# Mutating a minibinder against a Rhododendron cystatin domain-containing protein

Target sequence: MQGFDVGDIPGYVFVPVRPFVLYCRESLERIEGYAKFALDDYNKRNNTTYQIVKALKANVDVRTYYITFQVKDMAGSGSGSPTLNFQAKVETFQGQETVLFVAPEP

Starting binder, 64 residues: DLPSPRVERLIKLYIRKQFAAHPAYRNKLIEMIGGDENDLVLYMEGLMTPKQLEEAAKKGEAMQ

The two are predicted to dock like this:
């Protein structure tokens, strides 16, 4: 990374598939927004009622995000519905999101 | 534990100042990620470790 003398702006921004750290509130909120967008797509396609609980981790490859997140099923169960993990691959471009993949984690 | 809103603003201040010194590079990265400068700032925050983010906050505070 030419011209930068800061260890805080990584030169590895061009290295594919990097951890996207969910330390800051806005970073977490953005990732959870992408996960919810993907989950809404899954729910429509599969006639399910999953709701996001929280993002667990993310990786990024330029503008494609690989997100692991926890959900719970809101269908008819009482309190204490079990949780499970989902994985989603979401590409962003100029304020538009595309769900490339979304499914329960194997 | 998540940083306070004040700490997050300091981190962003630092990142913006660094890109202000390198506008051609900033603009290239914005093009690559397909967003605007705010998107780039959040993108860079996600690529920094918690330790790097703590150091950025200290540097941002020194810039006020």

The site on this cystatin domain-containing protein includes loop residues between Ile9 and Cys24, a helix bearing Arg25, Glu26 and Arg30, and a nonpolar patch at Val60 and Val62. Below, target residues are marked as such, and all others belong to the binder.

Every structure and every effect on binding here is computed, not measured. Each step mutates the template, meaning the best design so far.

## Helix 3 and the binder's periphery

Problem 1. With Leu42→Ile, is binding to the target tightened or loosened?

Solution. Tightened, the prediction says. Both side chains rest against target Glu26 and Arg30 from helix 3. Isoleucine branches nearer the backbone and may fit their aliphatic stems better, though the unchanged contacts cannot confirm this. Ile42 enters the template.

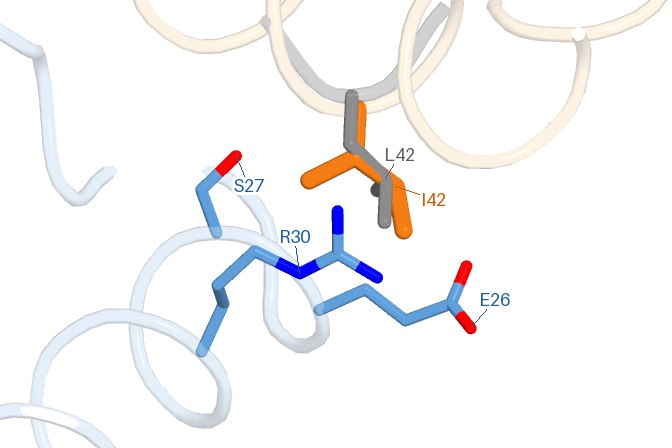
Leu42→Ile beside target Glu26, Ser27 and Arg30, with the old side chain gray, the new one orange and target residues blue. Dashes in these pictures mark polar contacts in a single prediction; some don't hold up in repeat predictions, and the text doesn't count them.

Problem 2. Does Val7→Thr/Lys51→Glu weaken or strengthen the binder's grip?

Solution. It strengthens the predicted grip. Neither position 7 in helix 1 nor position 51 in helix 4 touches the target steadily, before or after, but Glu54 gains a hydrogen bond to target Tyr23. The benefit may be indirect, and neither mutation can be credited alone. Both are carried forward.

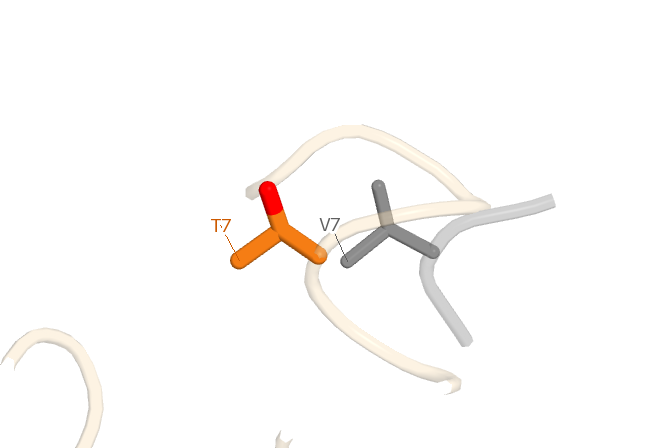
Val7→Thr, with no target residue near enough to draw.

Problem 3. Is Tyr14→Lys/Gly46→Val a gain, a loss or neutral for binding?

Solution. A large predicted loss, with no reliable placement of the binder. In the template, Tyr14 of helix 1 hydrogen-bonds to target Asp8, and Gly46 of helix 3 bonds backbone to backbone with target Val21. Valine may obstruct that close approach, but losing the tyrosine could also matter. The template stands.

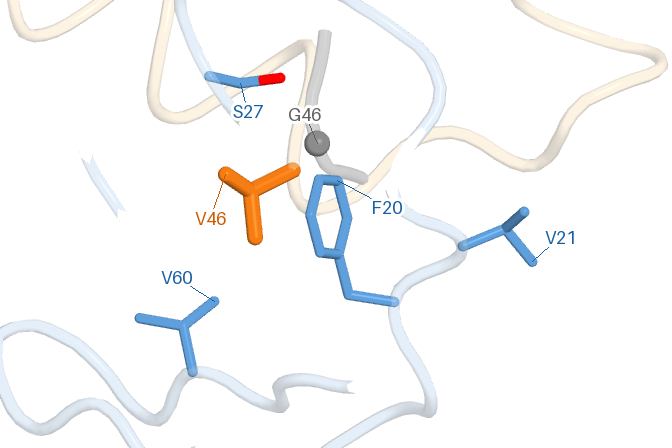
Gly46→Val with target Phe20, Val21, Ser27 and Val60.

Problem 4. Is Phe19→Leu/Glu45→Gln likely to strengthen binding?

Solution. Yes, that is the prediction. In helix 1, Leu19 only grazes target Ile9, where phenylalanine packed. In helix 3, Gln45 keeps the contact with target Cys24 while removing a negative charge near target Glu26. Glu8 and Lys12 also gain packing against target Cys24 and Glu26, respectively. Relief of repulsion is a plausible cause, though it is not tested alone. Both mutations join the template.

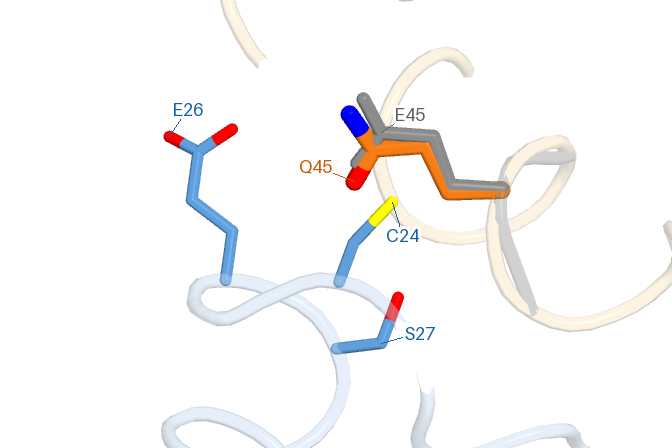
Glu45→Gln with target Cys24, Glu26 and Ser27.

## The target's long loop and charged helix

Problem 5. What is the likely effect of Met32→Asp/Leu47→Tyr?

Solution. No real change in predicted binding. Asp32 in helix 2 keeps the backbone bond to target Arg63 but gives up methionine's packing against target Val13 and Val62. Tyr47 in helix 3 still leans on target Arg18 and adds a backbone bond to it. Other contacts come and go, so gains may offset losses. Neither mutation is kept.

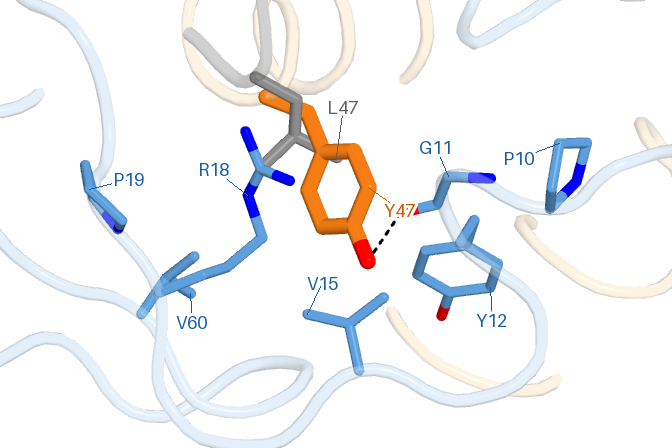
Leu47→Tyr with target Pro10, Tyr12, Arg18 and Val60.

Problem 6. With Asp39→Asn/Leu47→Phe, is binding tightened or loosened?

Solution. Loosened, as modelled. Phe47 reaches beyond target Arg18 to target Pro10, Tyr12, Val13 and Val60. However, the salt bridge from Asp39 in helix 3 to target Arg30 becomes a hydrogen bond, Gly34 loses its backbone bond to target Gln94, and Lys12 stops packing against target Glu26. These losses may outweigh the ring's wider reach, and the pair is dropped.

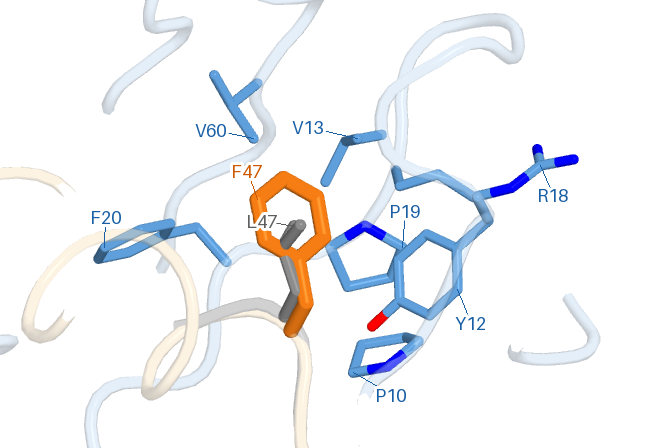
Leu47→Phe with target Pro10, Val13, Arg18 and Val60.

Problem 7. Does Ile42→Gln/Gly46→Tyr weaken or strengthen the grip?

Solution. It is predicted to weaken it greatly, and no dependable bound arrangement emerges. The pair replaces the nonpolar side chain against target Glu26 and Arg30 and puts a ring where the backbone meets target Val21. Crowding at position 46 would fit step 3, although Gln42 may contribute. The template is unchanged.

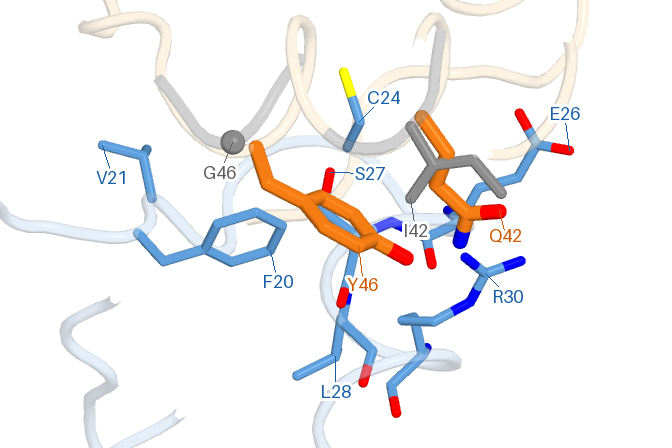
Ile42→Gln/Gly46→Tyr overlaid on the template's pose, with target Phe20, Val21, Glu26 and Arg30.

Problem 8. How would you label Met44→Trp/Gly46→Tyr: gain, loss or neutral?

Solution. A large computed loss, again without a trustworthy pose. Met44 in helix 3 lies against target Ile9 in the template, and tryptophan may be too bulky there. Still, three variants sharing the loss of Gly46 fare alike, suggesting little room for a side chain at that spot. This one is discarded too.

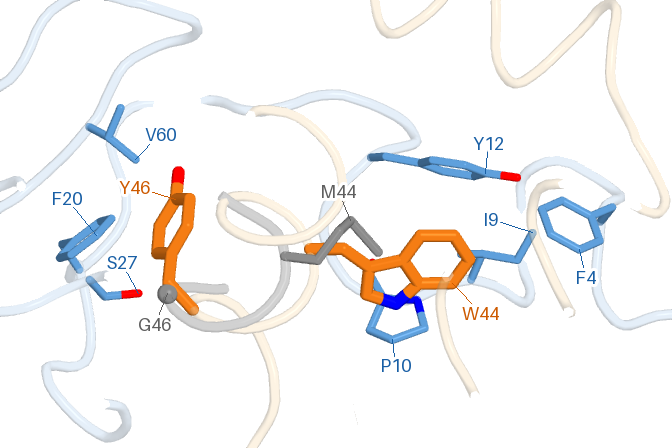
Met44→Trp/Gly46→Tyr with target Ile9, Tyr12, Phe20 and Ser27.

Problem 9. Is Ile42→Leu likely to strengthen binding?

Solution. No, it is expected to weaken it. Leucine still meets target Glu26 and Arg30, and Gln45 even gains a hydrogen bond to target Ser27, so the contacts do not explain the decline. The reversal agrees with step 1, and Ile42 stays.

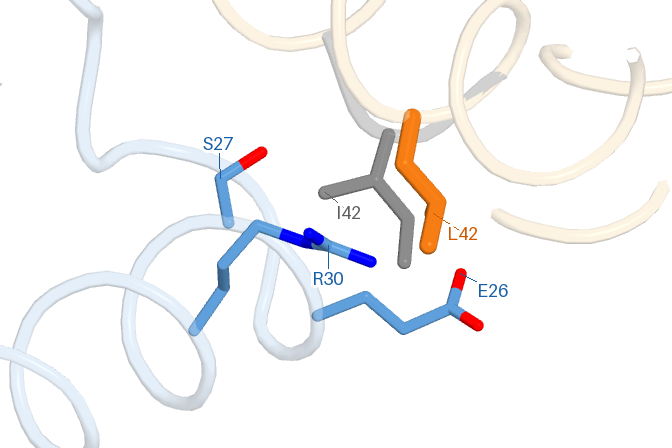
Ile42→Leu with target Glu26, Ser27 and Arg30.

## The valine patch and flanking contacts

Problem 10. What is the likely effect of Tyr43→Phe?

Solution. Essentially none on computed binding. Tyr43 in helix 3 touches target Val62 and hydrogen-bonds to its backbone. Lacking the hydroxyl, phenylalanine settles against target Val60 instead. The bond seems dispensable when a ring still covers this nonpolar patch. The template retains tyrosine.

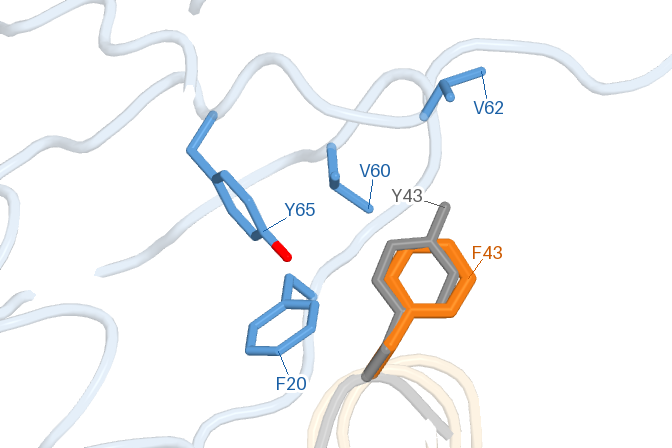
Tyr43→Phe with target Phe20, Val60, Val62 and Tyr65.

Problem 11. With Glu8→Phe/Tyr25→Phe, is binding tightened or loosened?

Solution. Much loosened, by prediction. Glu8 in helix 1 and Tyr25 in helix 2 hydrogen-bond to the backbones of target Arg25 and Pro10, respectively, and both bonds disappear. Phe8 lies against target Cys24 and Glu26, and Phe25 against target Phe4, Pro10 and Val13. Packing apparently cannot replace one or both polar anchors, and neither mutation is adopted.

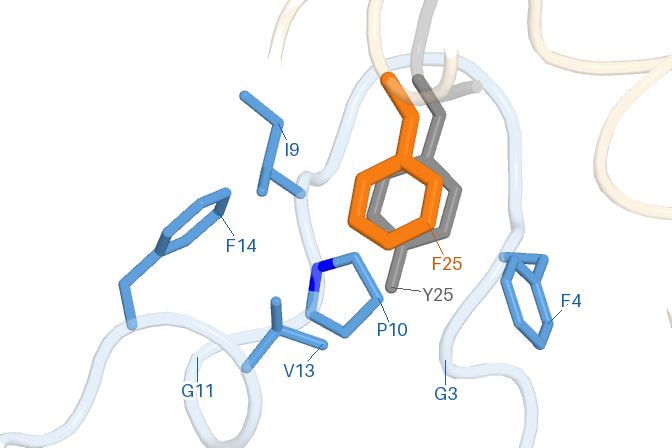
Tyr25→Phe with target Phe4, Ile9, Pro10 and Val13.

Problem 12. Does His22→Gln/Thr49→Trp weaken or strengthen the grip?

Solution. Neither; the modelled grip is about the same. Both positions sit in loops, and position 22 has no steady partner either way. Thr49 just brushes target Val21, whereas tryptophan covers target Pro19 and Val21. Added contact need not bring added benefit, and the template stands.

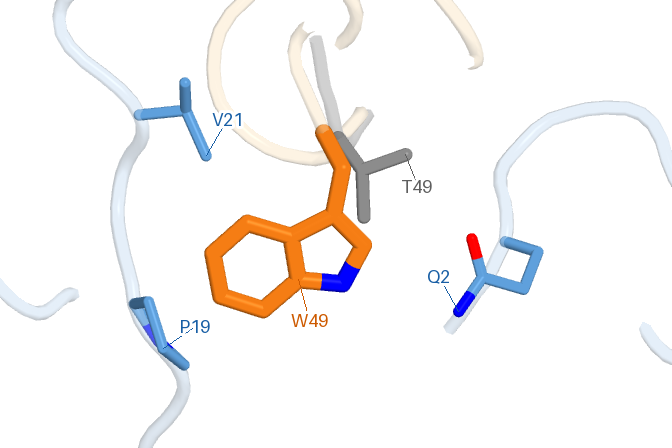
Thr49→Trp with target Gln2, Pro19 and Val21.

Problem 13. Is Met32→Lys/Ile42→Asp a gain, a loss or neutral?

Solution. A large loss in predicted binding. Lys32 keeps the backbone bond to target Arg63 but shifts from target Val13 and Val62 to target Phe14. Asp42 forms a salt bridge with target Arg30, yet brings like charge beside target Glu26, which loses its packing with both position 42 and Lys12. That repulsion and lost packing may dominate, though Asp42 is not tested alone. The pair is set aside.

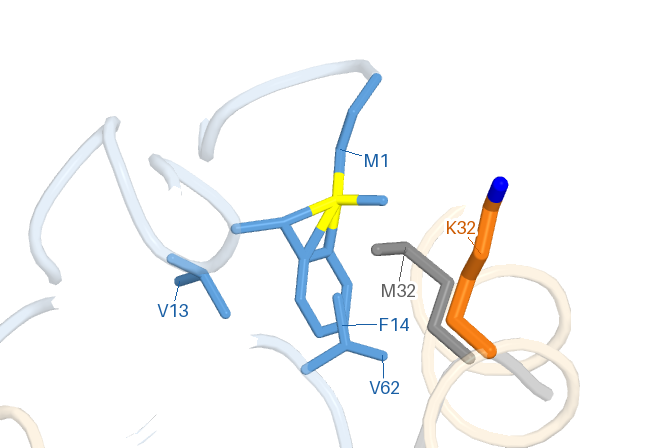
Met32→Lys with target Met1, Val13, Phe14 and Val62.

Problem 14. Is Pro50→Thr likely to strengthen binding?

Solution. No, it is predicted to be neutral. Pro50 in helix 4 touches target Val21 and Tyr23, while threonine reaches only the latter. Leu2 also leaves target Arg25, and Glu54 loses its hydrogen bond to target Tyr23. The contacts do not explain why this costs so little, and they caution against crediting that bond for step 2. Proline stays.

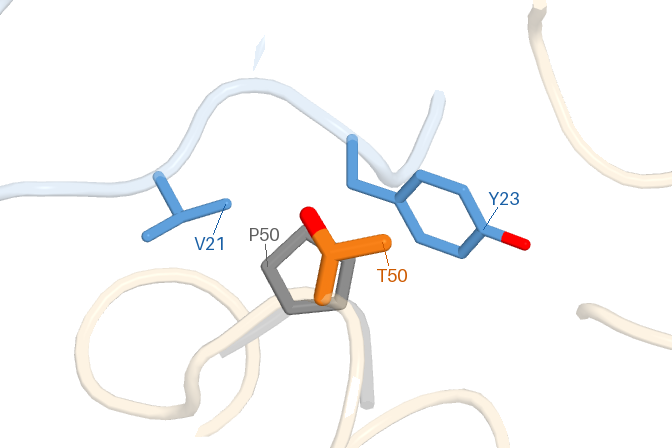
Pro50→Thr with target Val21 and Tyr23.

## Around target Cys24 and binder helix 1

Problem 15. What is the likely effect of Met32→Lys/Gln45→Met?

Solution. Little change in expected binding. Lys32 keeps target Val13 and Arg63 as partners and trades target Val62 for target Phe14, its long stem perhaps standing in for methionine. Met45, uncharged like glutamine, still meets target Cys24. Tolerance of Lys32 here points toward Asp42 as the trouble in step 13. Neither mutation is kept.

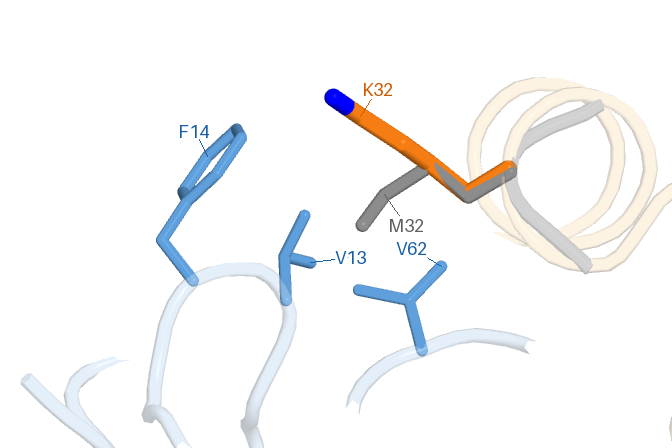
Met32→Lys with target Val13, Phe14 and Val62.

Problem 16. With Lys12→Gln/Tyr43→Leu, is binding tightened or loosened?

Solution. Loosened, according to the model. In helix 1, Gln12 offers target Glu26 a hydrogen bond in place of lysine's salt bridge and packing. Leu43 moves to target Phe20 and Val60, and neither it nor Met32 now packs against target Val62. Losing either the charge or the ring could be responsible, and the template keeps both.

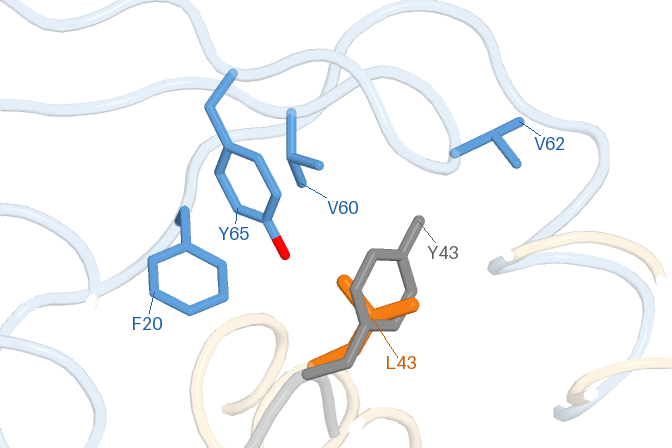
Tyr43→Leu with target Phe20, Val60, Val62 and Tyr65.

Problem 17. Does Gln18→Met/Gln45→Arg weaken or strengthen the grip?

Solution. It sharply weakens the predicted grip, leaving the binder's position uncertain. Gln18 in helix 1 has no steady target contact, whereas Gln45 sits against target Cys24. Arginine might seem a good match for nearby target Glu26, but its bulk or charge may not suit this spot. Met18 cannot be excluded as a cause, and both are dropped.

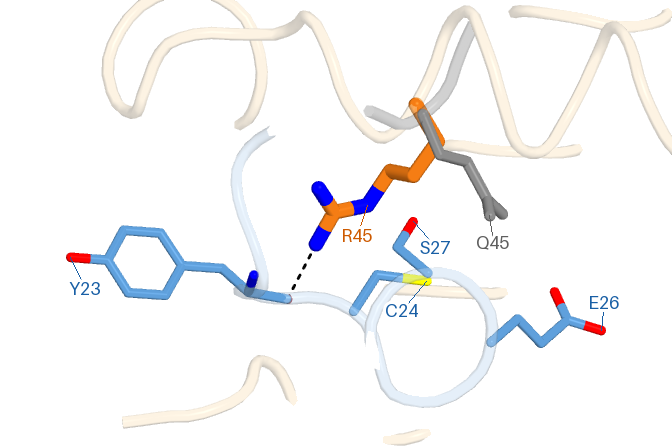
Gln45→Arg with target Tyr23, Cys24, Glu26 and Ser27.

Problem 18. How would you label Gln18→Glu: gain, loss or neutral?

Solution. Neutral, as computed. Glutamate touches target Phe4 where glutamine has no lasting partner, but a charged group probably gains little against a nonpolar ring. Gln18 remains.

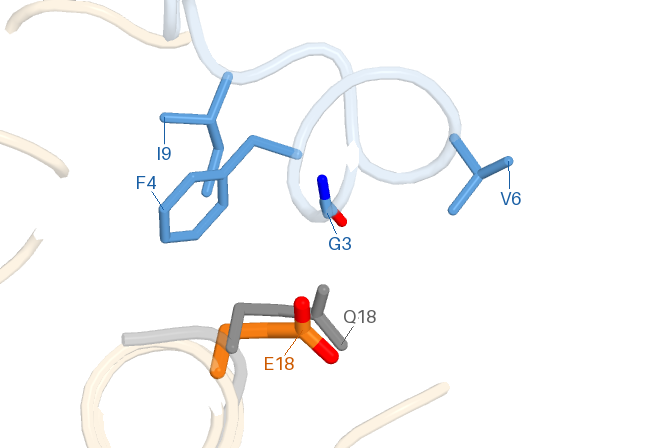
Gln18→Glu with target Gly3, Phe4, Val6 and Ile9.

## The whole interface

The best design is the template from step 4, Val7→Thr/Phe19→Leu/Leu42→Ile/Glu45→Gln/Lys51→Glu. Its interface is confidently modelled, and its predicted binding is far better than the starting binder's.

Final sequence: DLPSPRTERLIKLYIRKQLAAHPAYRNKLIEMIGGDENDLVIYMQGLMTPEQLEEAAKKGEAMQ

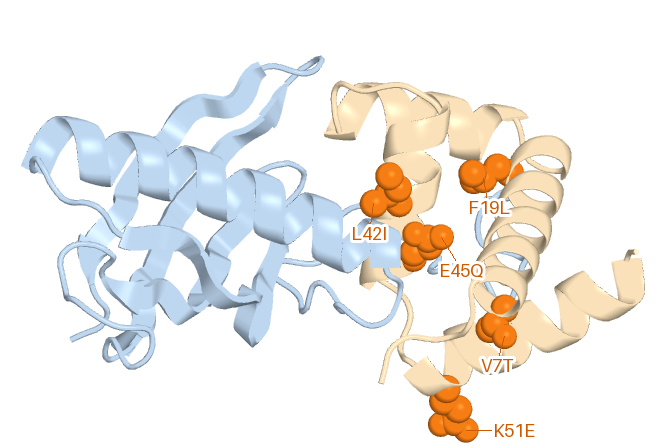
The final complex, with the target pale blue, the binder pale orange and side chains that differ from the start as orange spheres.

The predictions favor an interface centered on helix 3. Isoleucine over leucine at position 42 is the best-isolated preference. Paired mutations suggest glycine at 46 for a close approach to target Val21, and an uncharged glutamine or methionine at 45 against target Cys24. At 43, either tyrosine or phenylalanine serves the valine patch.

Around that center, again on paired evidence, they favor keeping Lys12 and Asp39 opposite target Glu26 and Arg30, and Glu8 and Tyr25 as polar partners for the target's backbone. They argue against bulk at 46, negative charge beside target Glu26, arginine at 45, and trading these polar anchors for extra aromatic contact.